Side-chain requirements of a minibinder against a bacterial nucleotidyltransferase domain

The site on this target, a bacterial polymerase beta nucleotidyltransferase domain-containing protein, poses a mixed chemical problem. A binder must cover a greasy helical face formed by phenylalanines and a valine while accommodating the acidic and basic groups around it. All structures and binding effects described here were inferred by computation, and none was observed experimentally.

Target sequence: MGLEIIREVYKKKAEEGERLRLKTIEDTFEAIQRLREEVPFQEAYLFGSVTETYQFGTSSDIDIAFKGLDRDRLFFAVSFLSRYLERDVNVVHIEGIDFKDKILKEGMRWKKE

Starting binder, 63 residues: MLEKVKKKLSILIQSGAISQRQGRRLVREFLSINDSPEEKEEFLKGLERAVKDFLEYFRREAQ

Backbone model:
């Protein structure tokens, strides 16, 4: 049936996006590890579409929240991570956002090493 | 102050640190700071530090 073929094409695209998402998570944790060698911070969390099954694609940004990152180092962190990952990165300070409980509960915490 | 912000973002774009799209987003964020010269100065100070630190890092790694 024509609908079955169309459904299979969308399923394959979704699986490709999911593989990209998982690879991107690994690369982002590595980039955060490298950032820690240059800039102190206490904690880092991935949130947004990169942490949500089937919600990440080639045009997606990477959303990261930091605890204990100095405010005057935020743009260096953006620049470092965006260069390392070759993708736009959005950085927030977890102390100053309204949705921090969601990030702390549902985000993916970076583990040093 | 806006011209200084644009100049610093241009440096980050030209060096490959951020995309042009992200640079335009950061300009809009700067312009959204209303009635707080202190927040605007913090924004610019952060960018100035980022340019200095990123170019120093990039120079070390290019060896």

In the starting model, binder helix 3 lay across target F75, F76 and F80, while helix 2 reached target D61, D88, V89 and N90. Each variant was compared with the template, the best design up to that point. Residues belong to the binder unless labelled as the target's.

1. Q22L, in helix 2, was predicted to be damaging. Glutamine had hydrogen-bonded to target S82 and the backbone of target V89, and rested against target D88. Leucine, which cannot form such bonds, only grazed target S79 and S82. The links from S19 to target D88 and R21 to target D61 also disappeared, and new contacts elsewhere apparently did not compensate in this background.

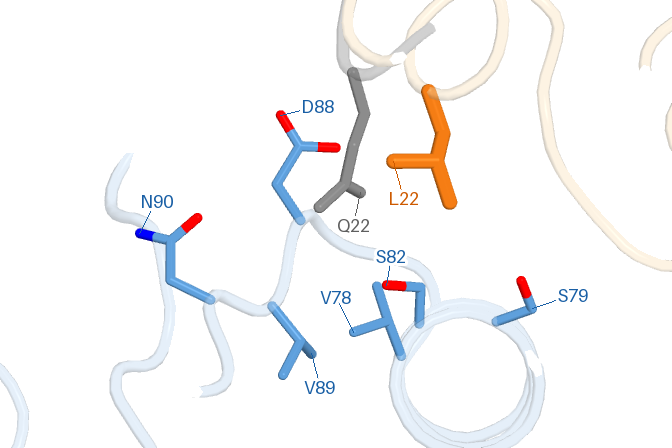
Q22L near target S82, D88 and V89, with the old side chain gray, the new one orange and target residues blue. Each close-up shows one of several predicted models, with close polar atoms joined by dashes; some don't hold up in repeat predictions, and the text doesn't count them.

2. L26I, also in helix 2, raised predicted affinity. Both isomers packed against target F75, so the contacts did not explain the gain, although branching nearer the backbone may have fitted the ring better. This variant became the template.

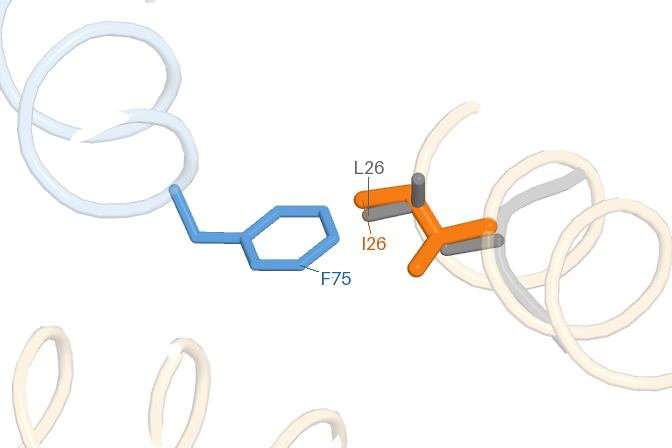
L26I beside target F75.

3. R25Y with F43Y scored far below the template, and the complex could not be modelled reliably. R25 in helix 2 had formed a salt bridge with target D61 and a hydrogen bond to target N90, while F43 in helix 3 lay against target F75. Either removing the charge or bringing a hydroxyl into a nonpolar contact could have been responsible.

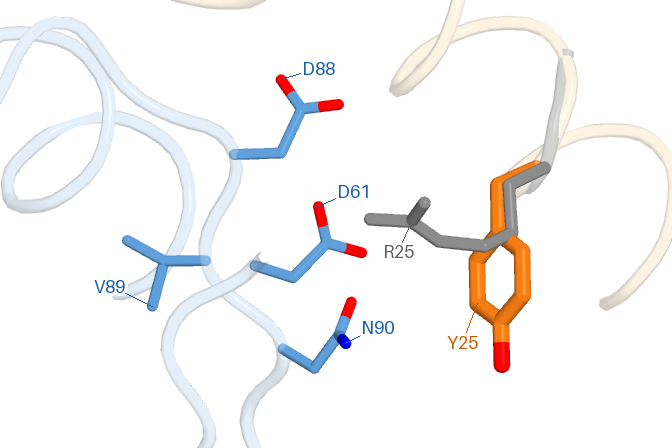
R25Y, overlaid on the template's pose, with target D61, D88, V89 and N90.

4. For Q22E with F58K, predicted binding was much weaker, with no dependable binding geometry. Glutamate put a negative charge where glutamine had touched target D88, and lysine put a positive one where F58, in helix 3, had brushed target R83. Repulsion was plausible at both places.

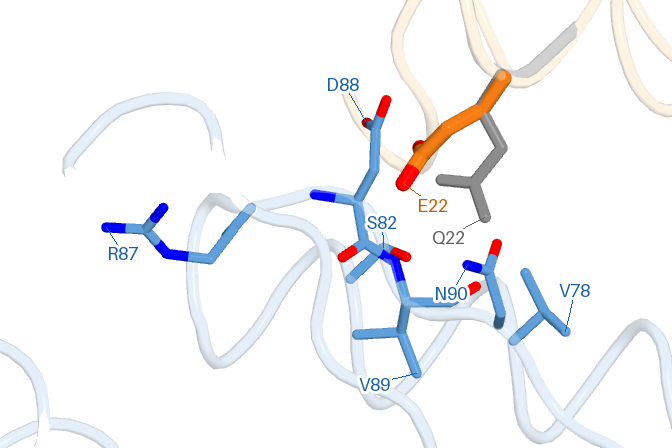
Q22E, overlaid on the template's pose, near target S82, D88 and V89.

5. The helix 3 pair D53E and R60M gave lower predicted affinity. The longer E53 preserved the salt bridge to target R73 and the packing on target F76. Methionine gave up the salt bridge from R60 to target E38 and only skimmed target R83. That lost ion pair was the likelier cause, though neither mutation was tested alone.

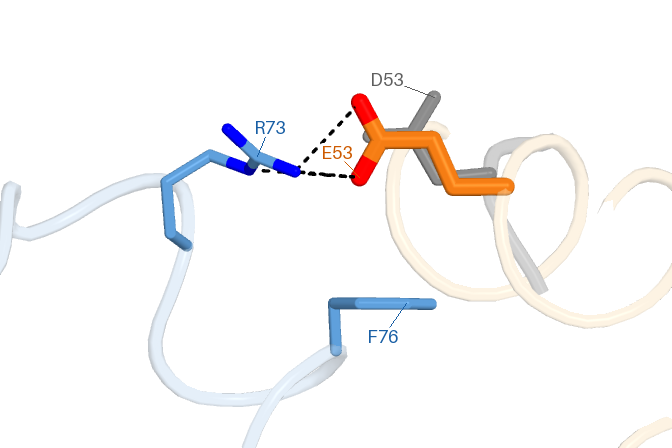
D53E with target R73 and F76.

6. R25L with G46L was predicted to be severely damaging and left the binder's placement uncertain. Leucine at position 25 could not reproduce arginine's polar bonds to target D61 and N90. G46, in helix 3, had sat just within reach of target D72 and F75, where a bulky replacement may have crowded the interface.

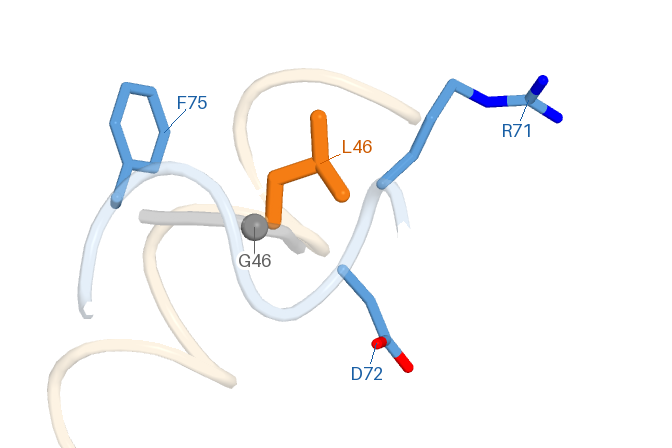
G46L near target R71, D72 and F75.

7. F43Q with E61I scored far below the template and yielded no credible complex. F43 had covered target F75, whereas E61, near the end of helix 3, had no persistent partner on the target. Replacing a hydrophobic contact with a polar amide was thus the more evident liability, although E61I may have contributed.

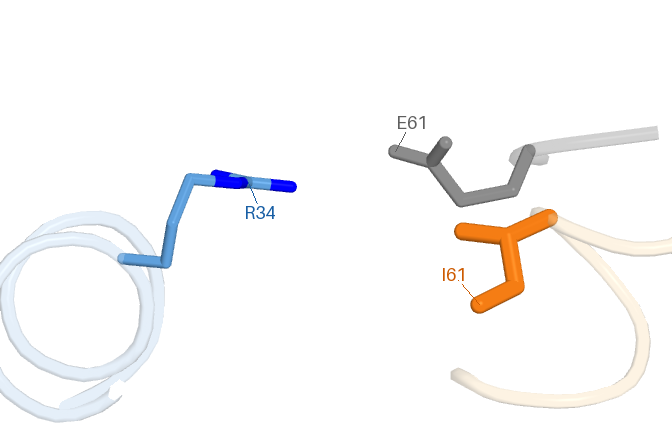
E61I, overlaid on the template's pose, near target R34.

8. Q22L with F54M was predicted to be advantageous. L22 gave up glutamine's hydrogen bonds but this time packed against target V78 and D88. In helix 3, flexible M54 kept the phenylalanine's contacts with target F76 and S79 and exchanged target R83 for target F80. R25 now hydrogen-bonded to the target V89 backbone, formerly a partner of Q22, and packed on target N90 instead of bonding to it. Since Q22L alone had scored below the starting design, its effect probably depended on M54, the inherited I26 or both. Both mutations entered the template.

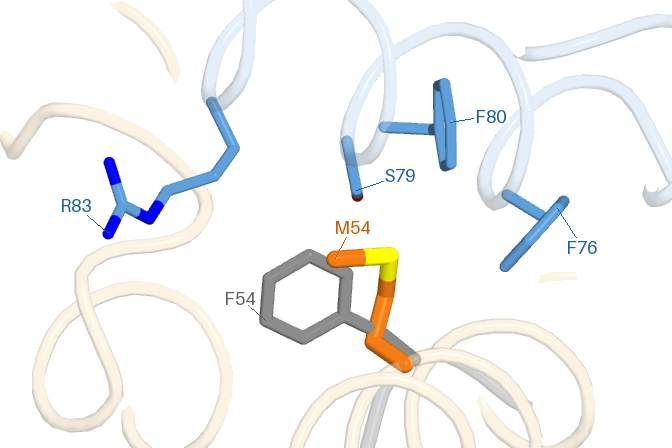
F54M among target F76, S79, F80 and R83.

9. With L12F and F58V, predicted affinity was far lower. In helix 1, F12 pressed on target S79, which leucine had scarcely reached, while the smaller V58 largely withdrew from target R83. R25 also traded its bond to the target V89 backbone for one to target N90. This variant alone could not distinguish added bulk at position 12 from lost coverage at position 58.

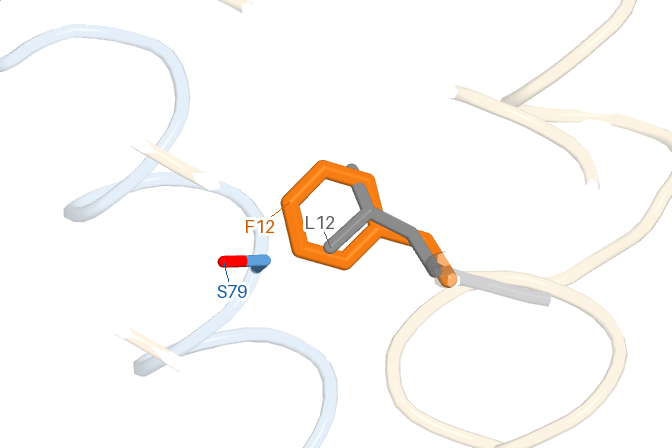
L12F beside target S79.

10. E42F with G46A, both in helix 3, was predicted to be tolerated. E42 had lacked a stable target contact, and F42 lay against target R71 and D72. Alanine turned glycine's marginal approach to target D72 and F75 into packing. The additional contact brought no clear net benefit, so the template was retained.

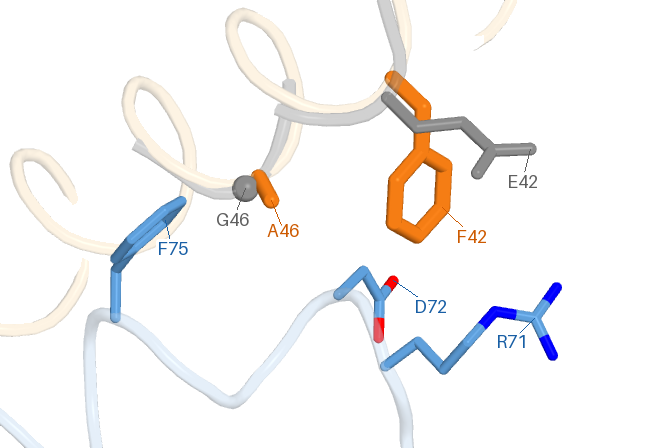
G46A and E42F with target R71, D72 and F75.

11. R21Q with R49F made predicted binding much weaker, and no reliable arrangement emerged. R21 in helix 2 had formed salt bridges with target D61 and D88, and R49 in helix 3 with target D72. Neutralizing both probably left these carboxylates poorly compensated, though the individual costs were unresolved.

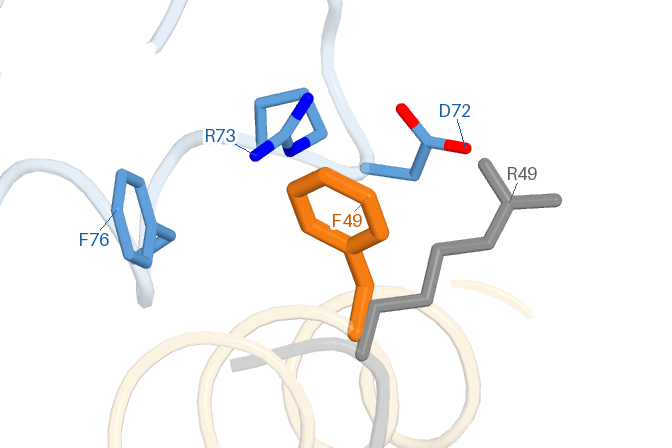
R49F, overlaid on the template's pose, with target D72, R73 and F76.

12. F58V alone scored about level with the template and was not carried forward. Valine here still packed on target R83, and loop residue A17 gained a backbone hydrogen bond to target S82. The aromatic ring therefore seemed dispensable, which pointed to L12F as the problem in variant 9.

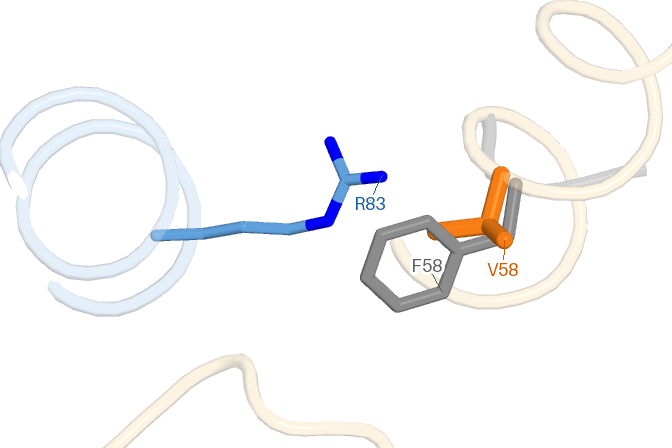
F58V beside target R83.

13. L12F alone was predicted to be severely damaging, and the model gave no trustworthy placement. Leucine had only just reached target S79. A larger, rigid ring may have displaced the binder or disturbed its own helical packing. Either way, this mutation was sufficient for a large predicted loss.

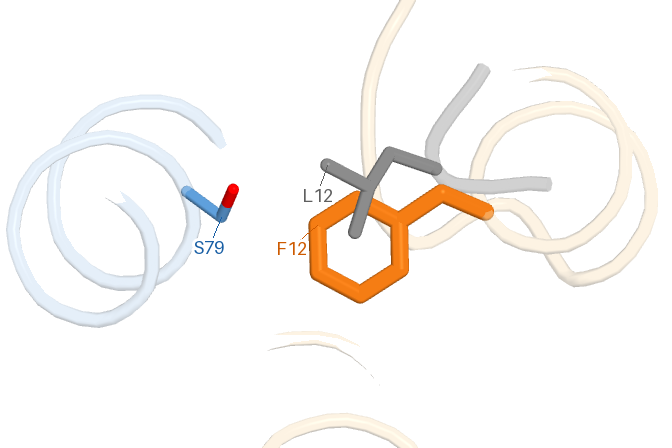
L12F near target S79.

14. R25K with G46A left predicted affinity essentially unchanged, and the template stood. Lysine hydrogen-bonded to target N90 but lost arginine's salt bridge to target D61 and its bond to the target V89 backbone. A46 again packed on target D72 and F75. That particular salt bridge appeared nonessential when a cationic hydrogen-bond donor remained, although alanine may have offset a loss.

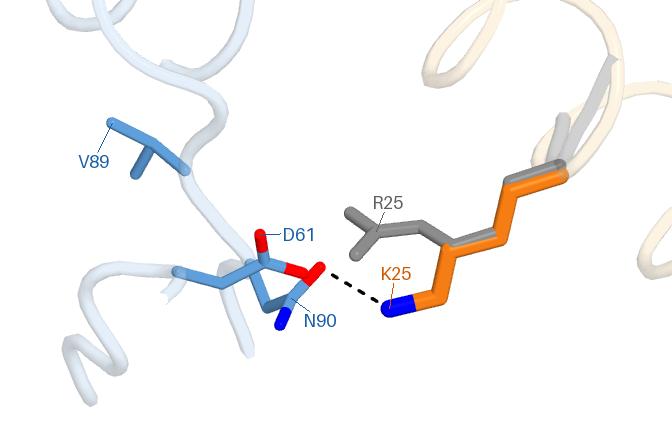
R25K with target D61, V89 and N90.

15. L12F with G46A scored far below the template, without a convincing model of the complex. The original residues had made only glancing contacts, L12 with target S79 and G46 with target D72 and F75. Because A46 had been accommodated in other variants, the result most likely reflected F12, which alanine did not rescue.

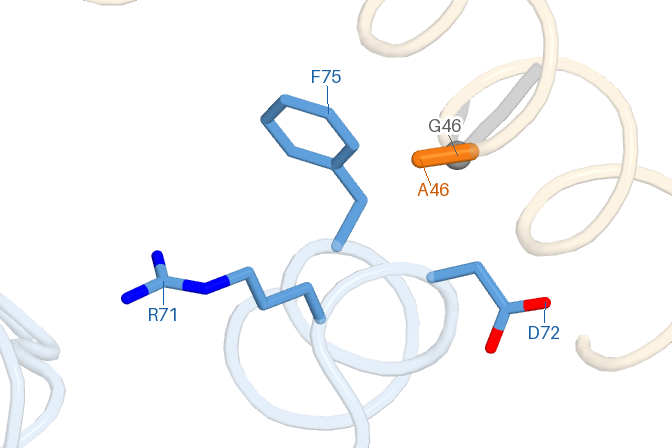
G46A near target R71, D72 and F75.

16. F43M was predicted to be tolerated but did not replace the template. Methionine packed on target F75 as phenylalanine had. Together with the large losses in variants carrying tyrosine or glutamine here, each alongside another mutation, this suggested that nonpolar character mattered more than aromaticity.

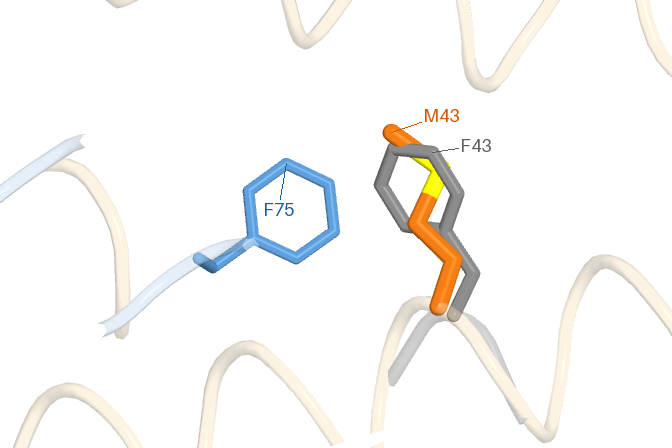
F43M beside target F75.

17. For L12F with F58L, predicted binding was much weaker. L58 maintained packing on target R83, F12 moved onto target S79, and R25 stopped packing against target N90. These modest changes did not account for so large a loss, but every variant containing F12 had fared similarly.

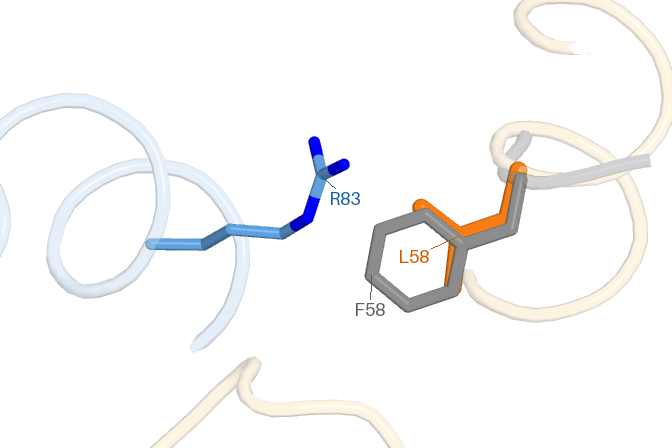
F58L beside target R83.

The best design overall was variant 8, which carried L26I, Q22L and F54M. It scored far above the starting binder, and its interface was modelled with confidence.

Final binder: MLEKVKKKLSILIQSGAISQRLGRRIVREFLSINDSPEEKEEFLKGLERAVKDMLEYFRREAQ

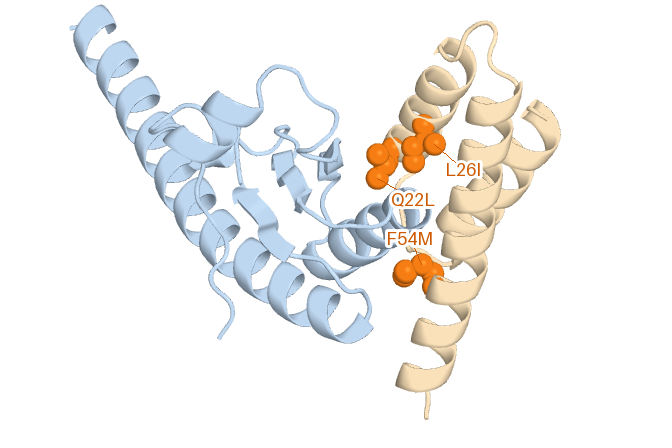
The final complex, with the target pale blue, the binder pale orange and side chains that differ from the start as orange spheres.

The predictions favored a nonpolar center with charge-matched edges. Target F75 was covered by I26, F43, L47 and A50, with isoleucine preferred to leucine at position 26 and methionine acceptable at 43. L22 on target V78 and M54 on target F76 and F80 were favored as a pair, with Y57 also covering target F80. At the edges, the favored design set R21 and R25 against the region of target D61 and D88, R49 against target D72, D53 against target R73 and R60 against target E38. Lysine at 25 and alanine at 46 were tolerated, as was valine at 58.

The clearest feature to avoid was phenylalanine at position 12. On the less direct evidence of paired mutations, the predictions also disfavored neutralizing the interface arginines, polar groups at 43, a bulky residue at 46, and like charges beside target D88 or R83.